Student: How does the starting design sit on its target, a BPTI/Kunitz inhibitor domain-containing protein from Bursaphelenchus?

Target: MIVEVIFIFLISHVFCSEDYKNQCNLTITPNLSTKLEQCEGNKCKEGFECNKDICCPTKALICAQPMESGKEVVDYIHTGRFGYDPRLNNCIKFSYFGSEGNYNNFEKFQDCRALCA

Starting minibinder: NQEELDVLLKQLSEDDEDEEWIIEFFRDVYKMPGGKEILERLFEIVKNNEKASKRLKKIYKIIKSQ

Predicted complex (target, then binder):
């Protein structure tokens, strides 16, 4: 009984964030309000793949999305983000306003290049 | 090809303090088939833009020495 309550509490704390590195072993860094879904029967919607019971975006989905600046966040310090641009077959810097956008969003050039280019 | 040049021109003209990524980017361009021709064309486009021209010369010197 107590172990089950502690387990649920720990899961909530571990999975309450948009931590794509820990949940999906992905280096993407979008700040989305949309949460990752749990797998259903080891299956996920198109564009996602099941990883440790979490539906994670695939490389194909991430690298195909257009770069999106998202929505402004109060007191967000604008640091550039990187995204893959198929016209260049490489990654390039773009302005990110702090929230939303999509999965084609990396803090580091090298991480974007390693996944998509 | 023109769209690629427009993107490159914009990046060279921006006041960006993160030099490491743009060097790696142009190193990738240099290695592409036809990459040297792209860089030569970019030099002609930016020749009257002092900031962009100096930045591109600095980058090219770095990537060529490697």
């Amino acid at each position: 009984m107590i172990v089950e309550v502690i387990f649920i509490f720990l899961i909530s704390h571990v999975f309450c964030s948009e931590d794509y590195k820990n949940q999906c072993n992905l280096t993407i860094t979008p700040n989305l309000s949309t949460k990752l879904e749990q797998c259903e029967g080891n299956k996920c919607k198109e564009g996602f793949e099941c990883n440790k019971d979490i539906c994670c975006p695939t490389k194909a989905l991430i690298c195909a999305q257009p770069m999106e600046s998202g929505k402004e966040v109060v007191d967000y310090i604008h640091t550039g983000r990187f995204g893959y641009d198929p016209r260049l077959n490489n990654c390039i810097k773009f302005s990110y306003f702090g929230s939303e956008g999509n999965y084609n969003n990396f803090e580091k050039f090298q991480d974007c290049r390693a996944l998509c280019a | 090809n023109q769209e690629e040049l427009d993107v490159l021109l914009k990046q060279l003209s921006e006041d960006d303090e993160d030099e490491e990524w743009i060097i790696e980017f142009f190193r990738d361009v240099y290695k592409m088939p036809g990459g040297k021709e792209i860089l030569e064309r970019l030099f002609e486009i930016v020749k009257n833009n002092e900031k962009a021209s100096k930045r591109l010369k600095k980058i090219y010197k770095i990537i060529k020495s490697q």

Tutor: Its first helix lies against the target's Leu88 and Ile92, a loop reaches Lys93, and its second helix meets Phe109, Asn90 and Arg113. Throughout, residues numbered up to 66 are the binder's, and higher numbers are the target's. All structures and binding outcomes here are computed, not measured.

Student: Glu24 rests on Phe109, Asp28 hydrogen-bonds to Asn90, and both form salt bridges with Arg113. What does E24Q/D28Y do?

Tutor: Predicted binding is much weaker, with no reliable placement of the binder. Removing both negative charges beside Arg113 may be responsible, as may tyrosine's bulk.

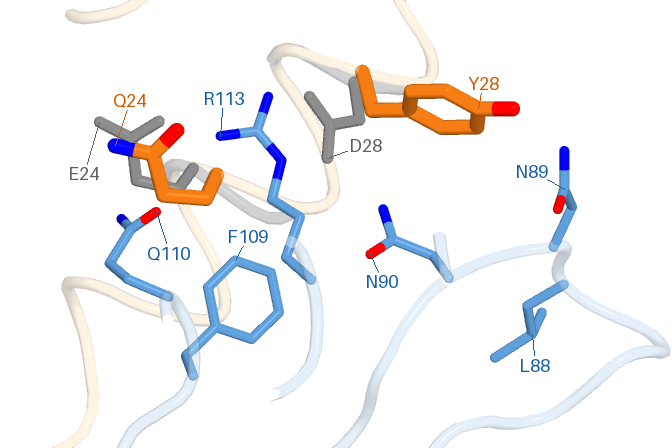
E24Q/D28Y overlaid on the earlier pose near Asn90, Phe109 and Arg113, with old side chains gray, new ones orange and target residues blue. Here and below, any dashes link polar atoms that lie close in one sampled model; the discussion ignores those that don't recur across predictions.

Student: Val7 touches Leu88 and Ile92, while Phe25 touches Leu88, Asn90 and Phe109. How about V7I/F25Y?

Tutor: The pair weakens predicted binding. Ile7 finds no lasting contact, and Tyr25 keeps Asn90 and Phe109 but trades Leu88 for Cys91. The added hydroxyl may shift the fit, though neither mutation is isolated.

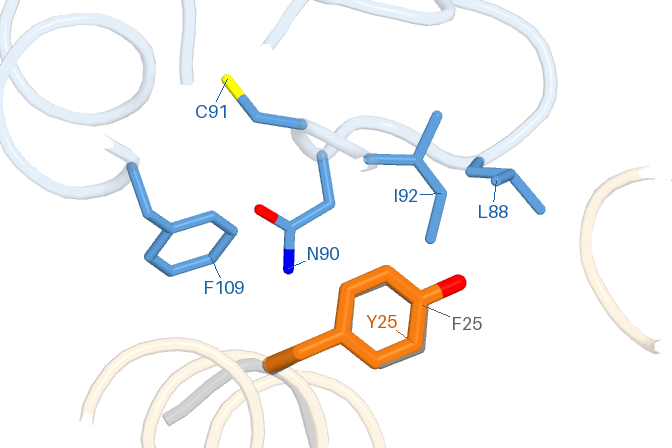
F25Y among Leu88, Asn90, Cys91 and Phe109.

Student: Asp16 pairs with Lys93, and Asp28 with Arg113 and Asn90. What follows from D16M/D28N?

Tutor: Much weaker predicted binding, and an uncertain pose. Neither new side chain can form a salt bridge, so either lost charge could matter.

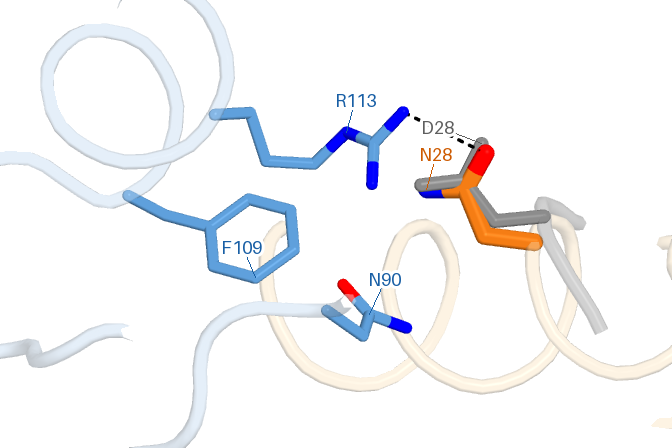
D28N beside Asn90, Phe109 and Arg113.

Student: Trp21 lies against Phe82, Ile92, Lys93 and Phe109. And W21F?

Tutor: Predicted binding is far weaker, and no dependable pose emerges. A single ring probably cannot cover the surface that tryptophan's fused rings span.

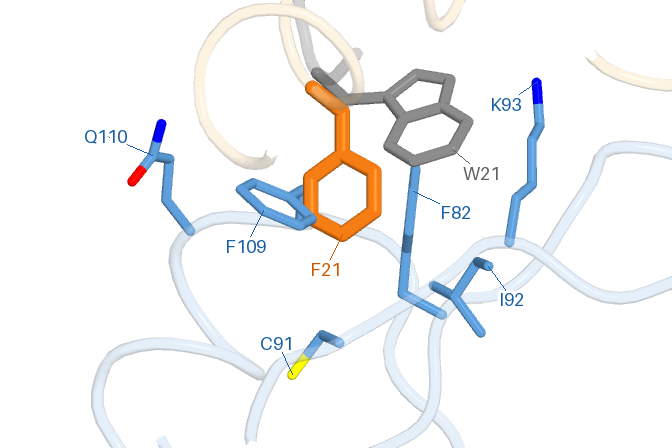
W21F overlaid on the earlier pose, with Phe82, Ile92, Lys93 and Phe109.

Student: Gln11 leans on Ile92. What happens with Q11D?

Tutor: It gives weaker predicted binding and leaves the placement unclear. A short, charged side chain is likely a poor neighbor for hydrophobic Ile92.

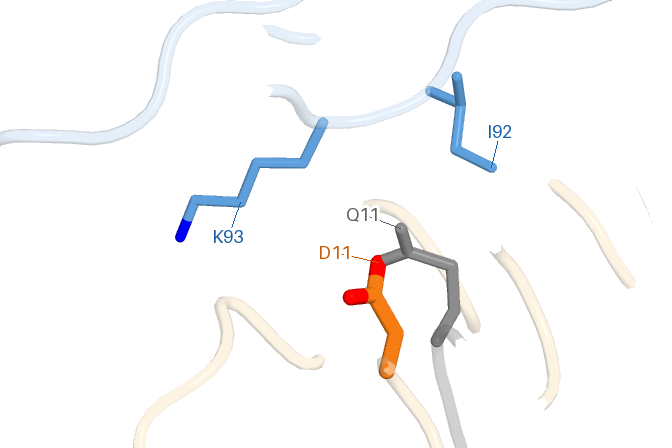
Q11D overlaid on the earlier pose, near Ile92 and Lys93.

Student: What about D28E, where the aspartate links Asn90 and Arg113?

Tutor: Predicted binding weakens. Glu28 still pairs with Arg113, but the Asn90 hydrogen bond goes, as do Glu24's salt bridge and Phe25's contact with Leu88. The charge is unchanged, so length seems to matter.

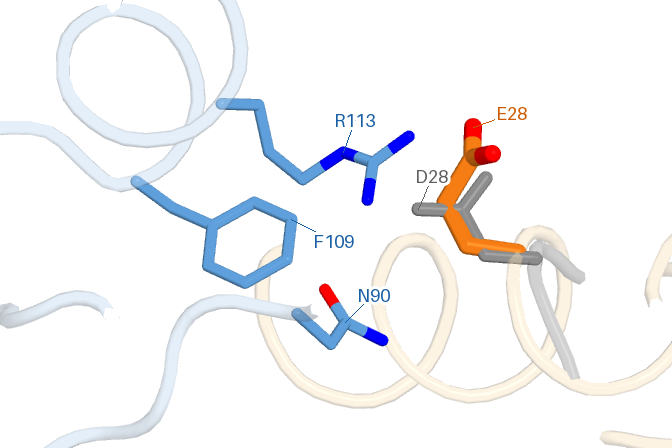
D28E with Asn90, Phe109 and Arg113.

Student: W21Y/E24L changes the tryptophan spanning Phe82, Ile92, Lys93 and Phe109, and the glutamate on Phe109 and Arg113. How does it fare?

Tutor: This design is predicted to bind more weakly. Tyr21 keeps all but Ile92, while Leu24 touches Phe109 and Gln110 without a salt bridge. The smaller ring is a plausible cause, given W21F, but leucine may contribute.

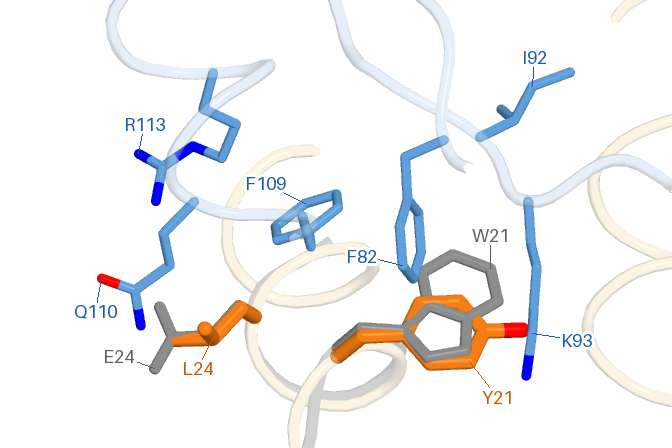
W21Y/E24L near Phe82, Lys93, Phe109, Gln110 and Arg113.

Student: Asp18, in the loop, only grazes Lys93. What does D18R bring?

Tutor: Predicted binding becomes much weaker, with no trustworthy pose. The old contact hardly explains that, though a positive charge near Lys93 and Arg81 could be repelled.

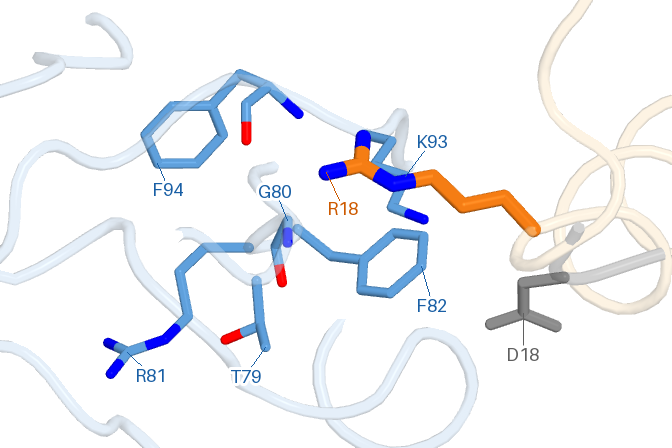
D18R overlaid on the earlier pose, near Arg81, Phe82 and Lys93.

Student: Glu4 sits against Leu88. How does E4Q compare?

Tutor: Predicted binding is stronger, making this the incumbent, the design to beat. Gln4 keeps Leu88 and hydrogen-bonds to Arg87's backbone, although Glu24's salt bridge disappears. The amide probably helps because it can donate a hydrogen bond, which a carboxylate cannot.

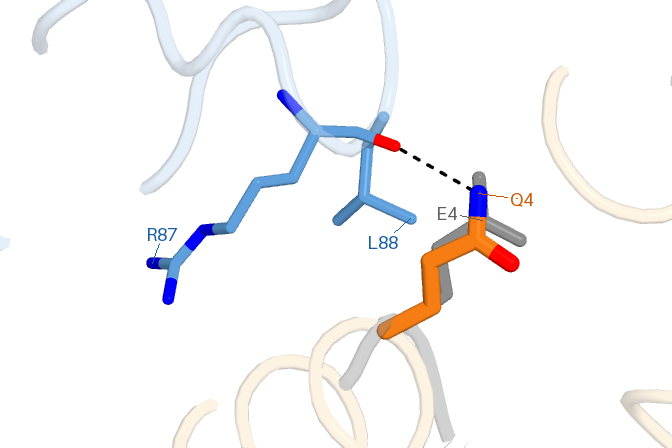
E4Q beside Arg87 and Leu88.

Student: Met32, in a loop, just brushes Leu88. And M32W?

Tutor: Against the incumbent, predicted binding is far weaker. Trp32 makes no more of that contact, and Leu8 loses its hold on Leu88. Perhaps the large ring disturbs the binder's own packing.

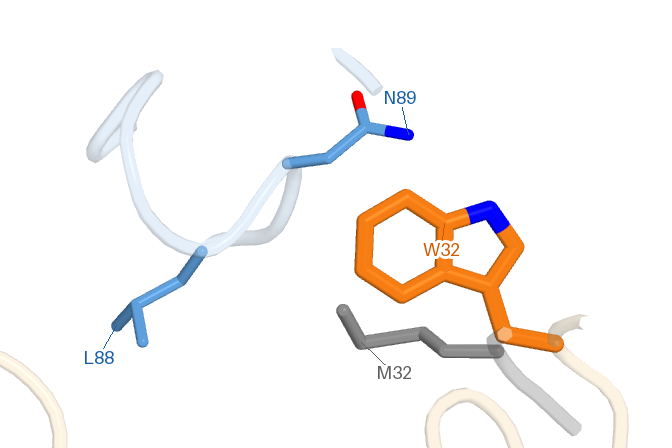
M32W near Leu88 and Asn89.

Student: In the incumbent, Gln11 touches Ile92 and Lys93 and hydrogen-bonds to Lys93's backbone. What about Q11E?

Tutor: The result is much weaker predicted binding. Glu11 holds no stable contact. Trp21 gains a contact with Ile92, but Gln4's hydrogen bond goes, as do the Leu8 contact with Leu88 and the Phe25 contact with Ile92. Together with Q11D, this suggests the site prefers a neutral hydrogen-bond donor to an acid, even near a lysine.

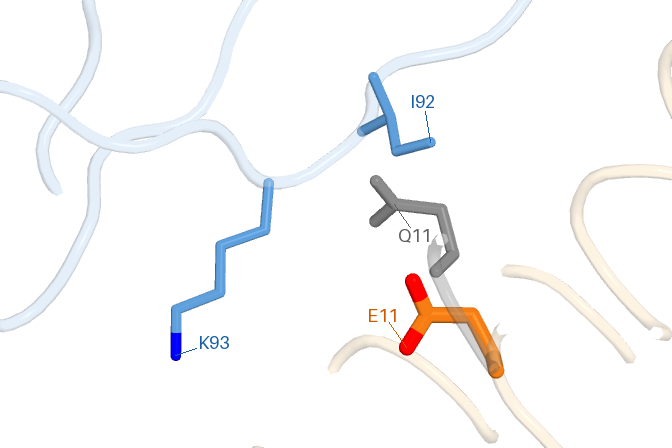
Q11E next to Ile92 and Lys93.

Student: Phe25 now touches Leu88, Asn90, Ile92 and Phe109. What does F25L do?

Tutor: It strengthens predicted binding and becomes the incumbent. Leu25 touches only Asn90 and Phe109, while Glu24 regains its bridge to Arg113. A smaller hydrophobic side chain may let the helix settle better.

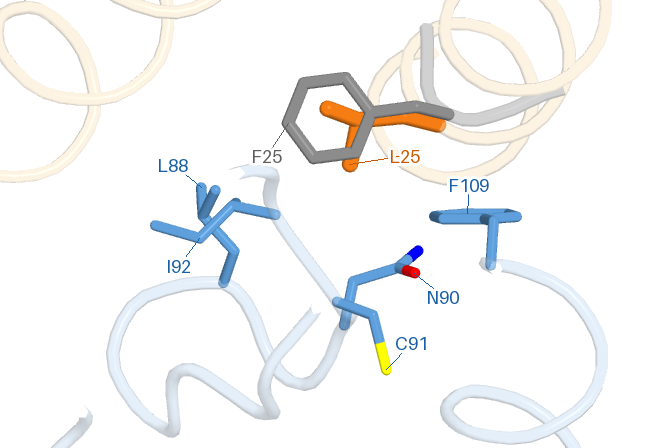
F25L among Leu88, Asn90, Ile92 and Phe109.

Student: Val7 lies on Leu88 and Ile92, and Glu24 on Phe109, bridging to Arg113. How does V7I/E24Q turn out?

Tutor: Predicted binding is stronger, and both mutations join the incumbent. Ile7 adds Arg87 to valine's contacts, Gln24 rests on Phe109 and Arg113, and Glu3 gains a salt bridge with Arg87. Isoleucine's extra carbon may improve the fit, but the credit cannot be divided. Each mutation appeared earlier in a weaker pair, so context evidently matters.

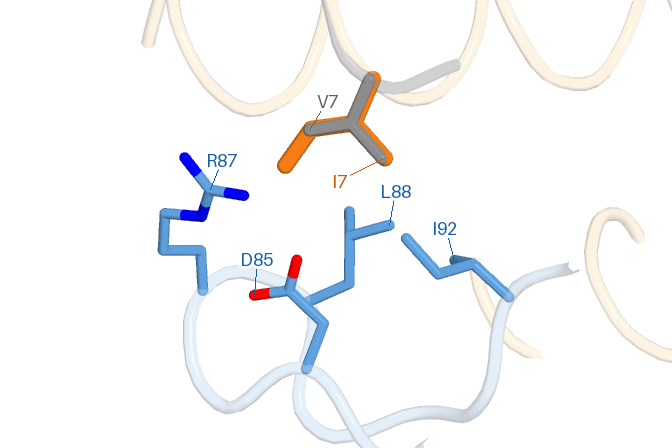
V7I with Asp85, Arg87, Leu88 and Ile92.

Student: Leu25 contacts Asn90 and Phe109. What comes of L25N?

Tutor: Far weaker predicted binding. Asn25 keeps Asn90 and hydrogen-bonds to Cys91's backbone, but leaves Phe109. Trp21 picks up Ile92, yet Glu3, Ile7 and Leu8 each lose a target contact. The new bond apparently cannot replace hydrophobic packing.

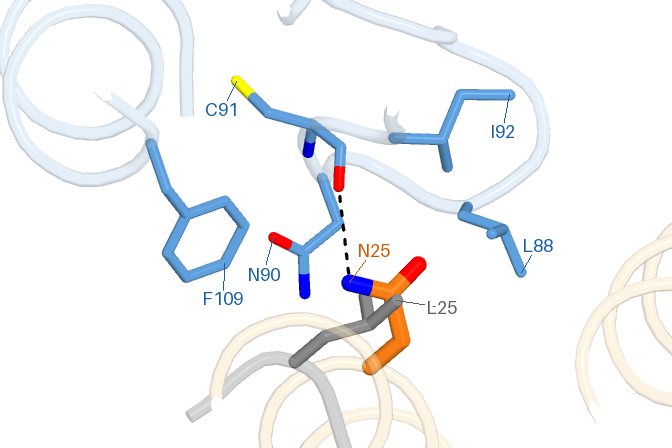
L25N near Asn90, Cys91 and Phe109.

Student: Glu20, in the second helix, has no persistent target contact. And E20G?

Tutor: Predicted binding is essentially unchanged, so the incumbent stays. Gly20 also makes no lasting contact, as expected of a position outside the interface.

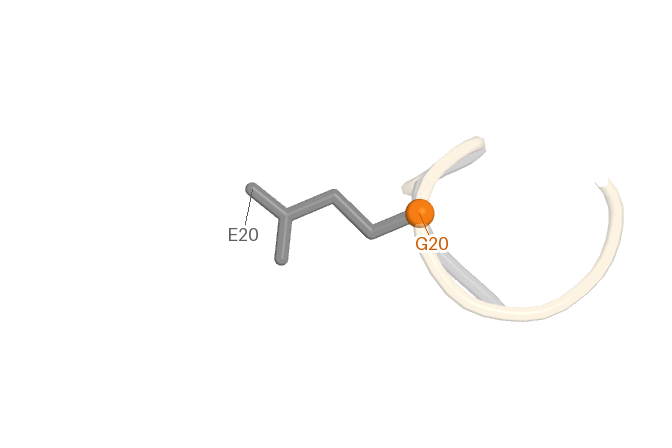
E20G, with no target residue close enough to draw.

Student: Gln4 touches Leu88 and bonds to Arg87's backbone, while Glu14 hardly reaches Lys93. What about Q4R/E14I?

Tutor: The pair makes predicted binding stronger and is carried forward. Arg4 keeps both of glutamine's interactions, and Ile14 settles against Lys93, plausibly along its hydrocarbon stem. Either mutation could account for the gain.

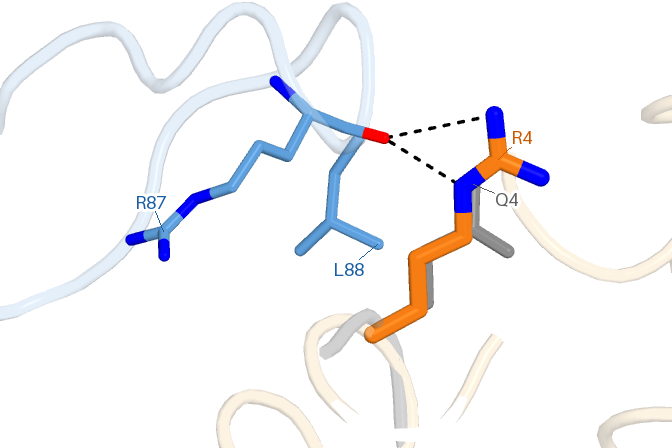
Q4R beside Arg87 and Leu88.

Student: Arg4 holds Arg87's backbone and Leu88, and Asp28 holds Asn90 and Arg113. How does R4M/D28N do?

Tutor: Predicted binding is much weaker. Met4 keeps Leu88 without the hydrogen bond, Asn28 scarcely touches either partner, and Gln24 slips off Arg113. Polar anchors vanish on both helices, and either loss may be to blame.

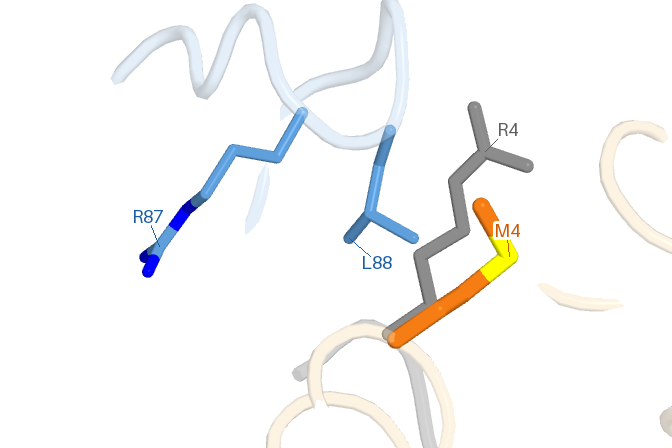
R4M with Arg87 and Leu88.

Student: Which design is best overall?

Tutor: The one combining E4R, V7I, E14I, E24Q and F25L. Its predicted binding is much stronger than the starting design's, and its interface is modelled with confidence.

Final sequence: NQERLDILLKQLSIDDEDEEWIIQLFRDVYKMPGGKEILERLFEIVKNNEKASKRLKKIYKIIKSQ

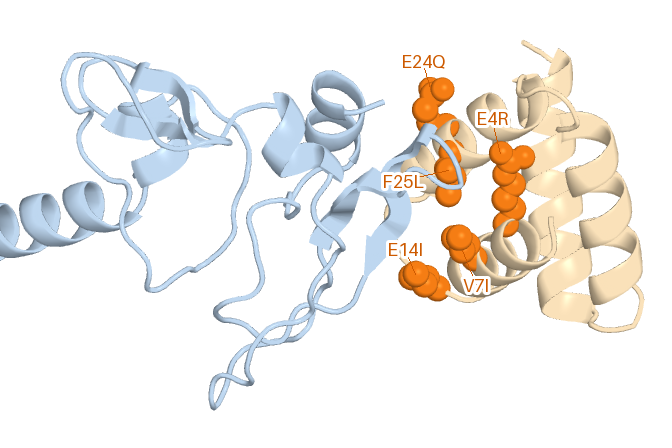
The whole final complex, with the target pale blue, the binder pale orange and side chains that differ from the start as orange spheres.

Student: So what does this target want from a binder?

Tutor: On the first helix, the predictions favor hydrophobic Ile7 and Leu8 around Leu88, with hydrogen-bond donors reaching the target's backbone: glutamine or arginine at position 4 for Arg87, and Gln11 for Lys93. Glu3 and Asp16 pair with those residues' positive charges, and Ile14 lies along Lys93, though none of these three is tested alone.

On the second helix, they favor Trp21's broad ring across Phe82, Lys93 and Phe109, a medium-sized hydrophobic leucine at 25, and short, negative Asp28 between Asn90 and Arg113. Position 24 can be neutral glutamine. They disfavor acids at 11, arginine at 18, smaller rings at 21, asparagine at 25, tryptophan at 32 and every tested design that replaces Asp28.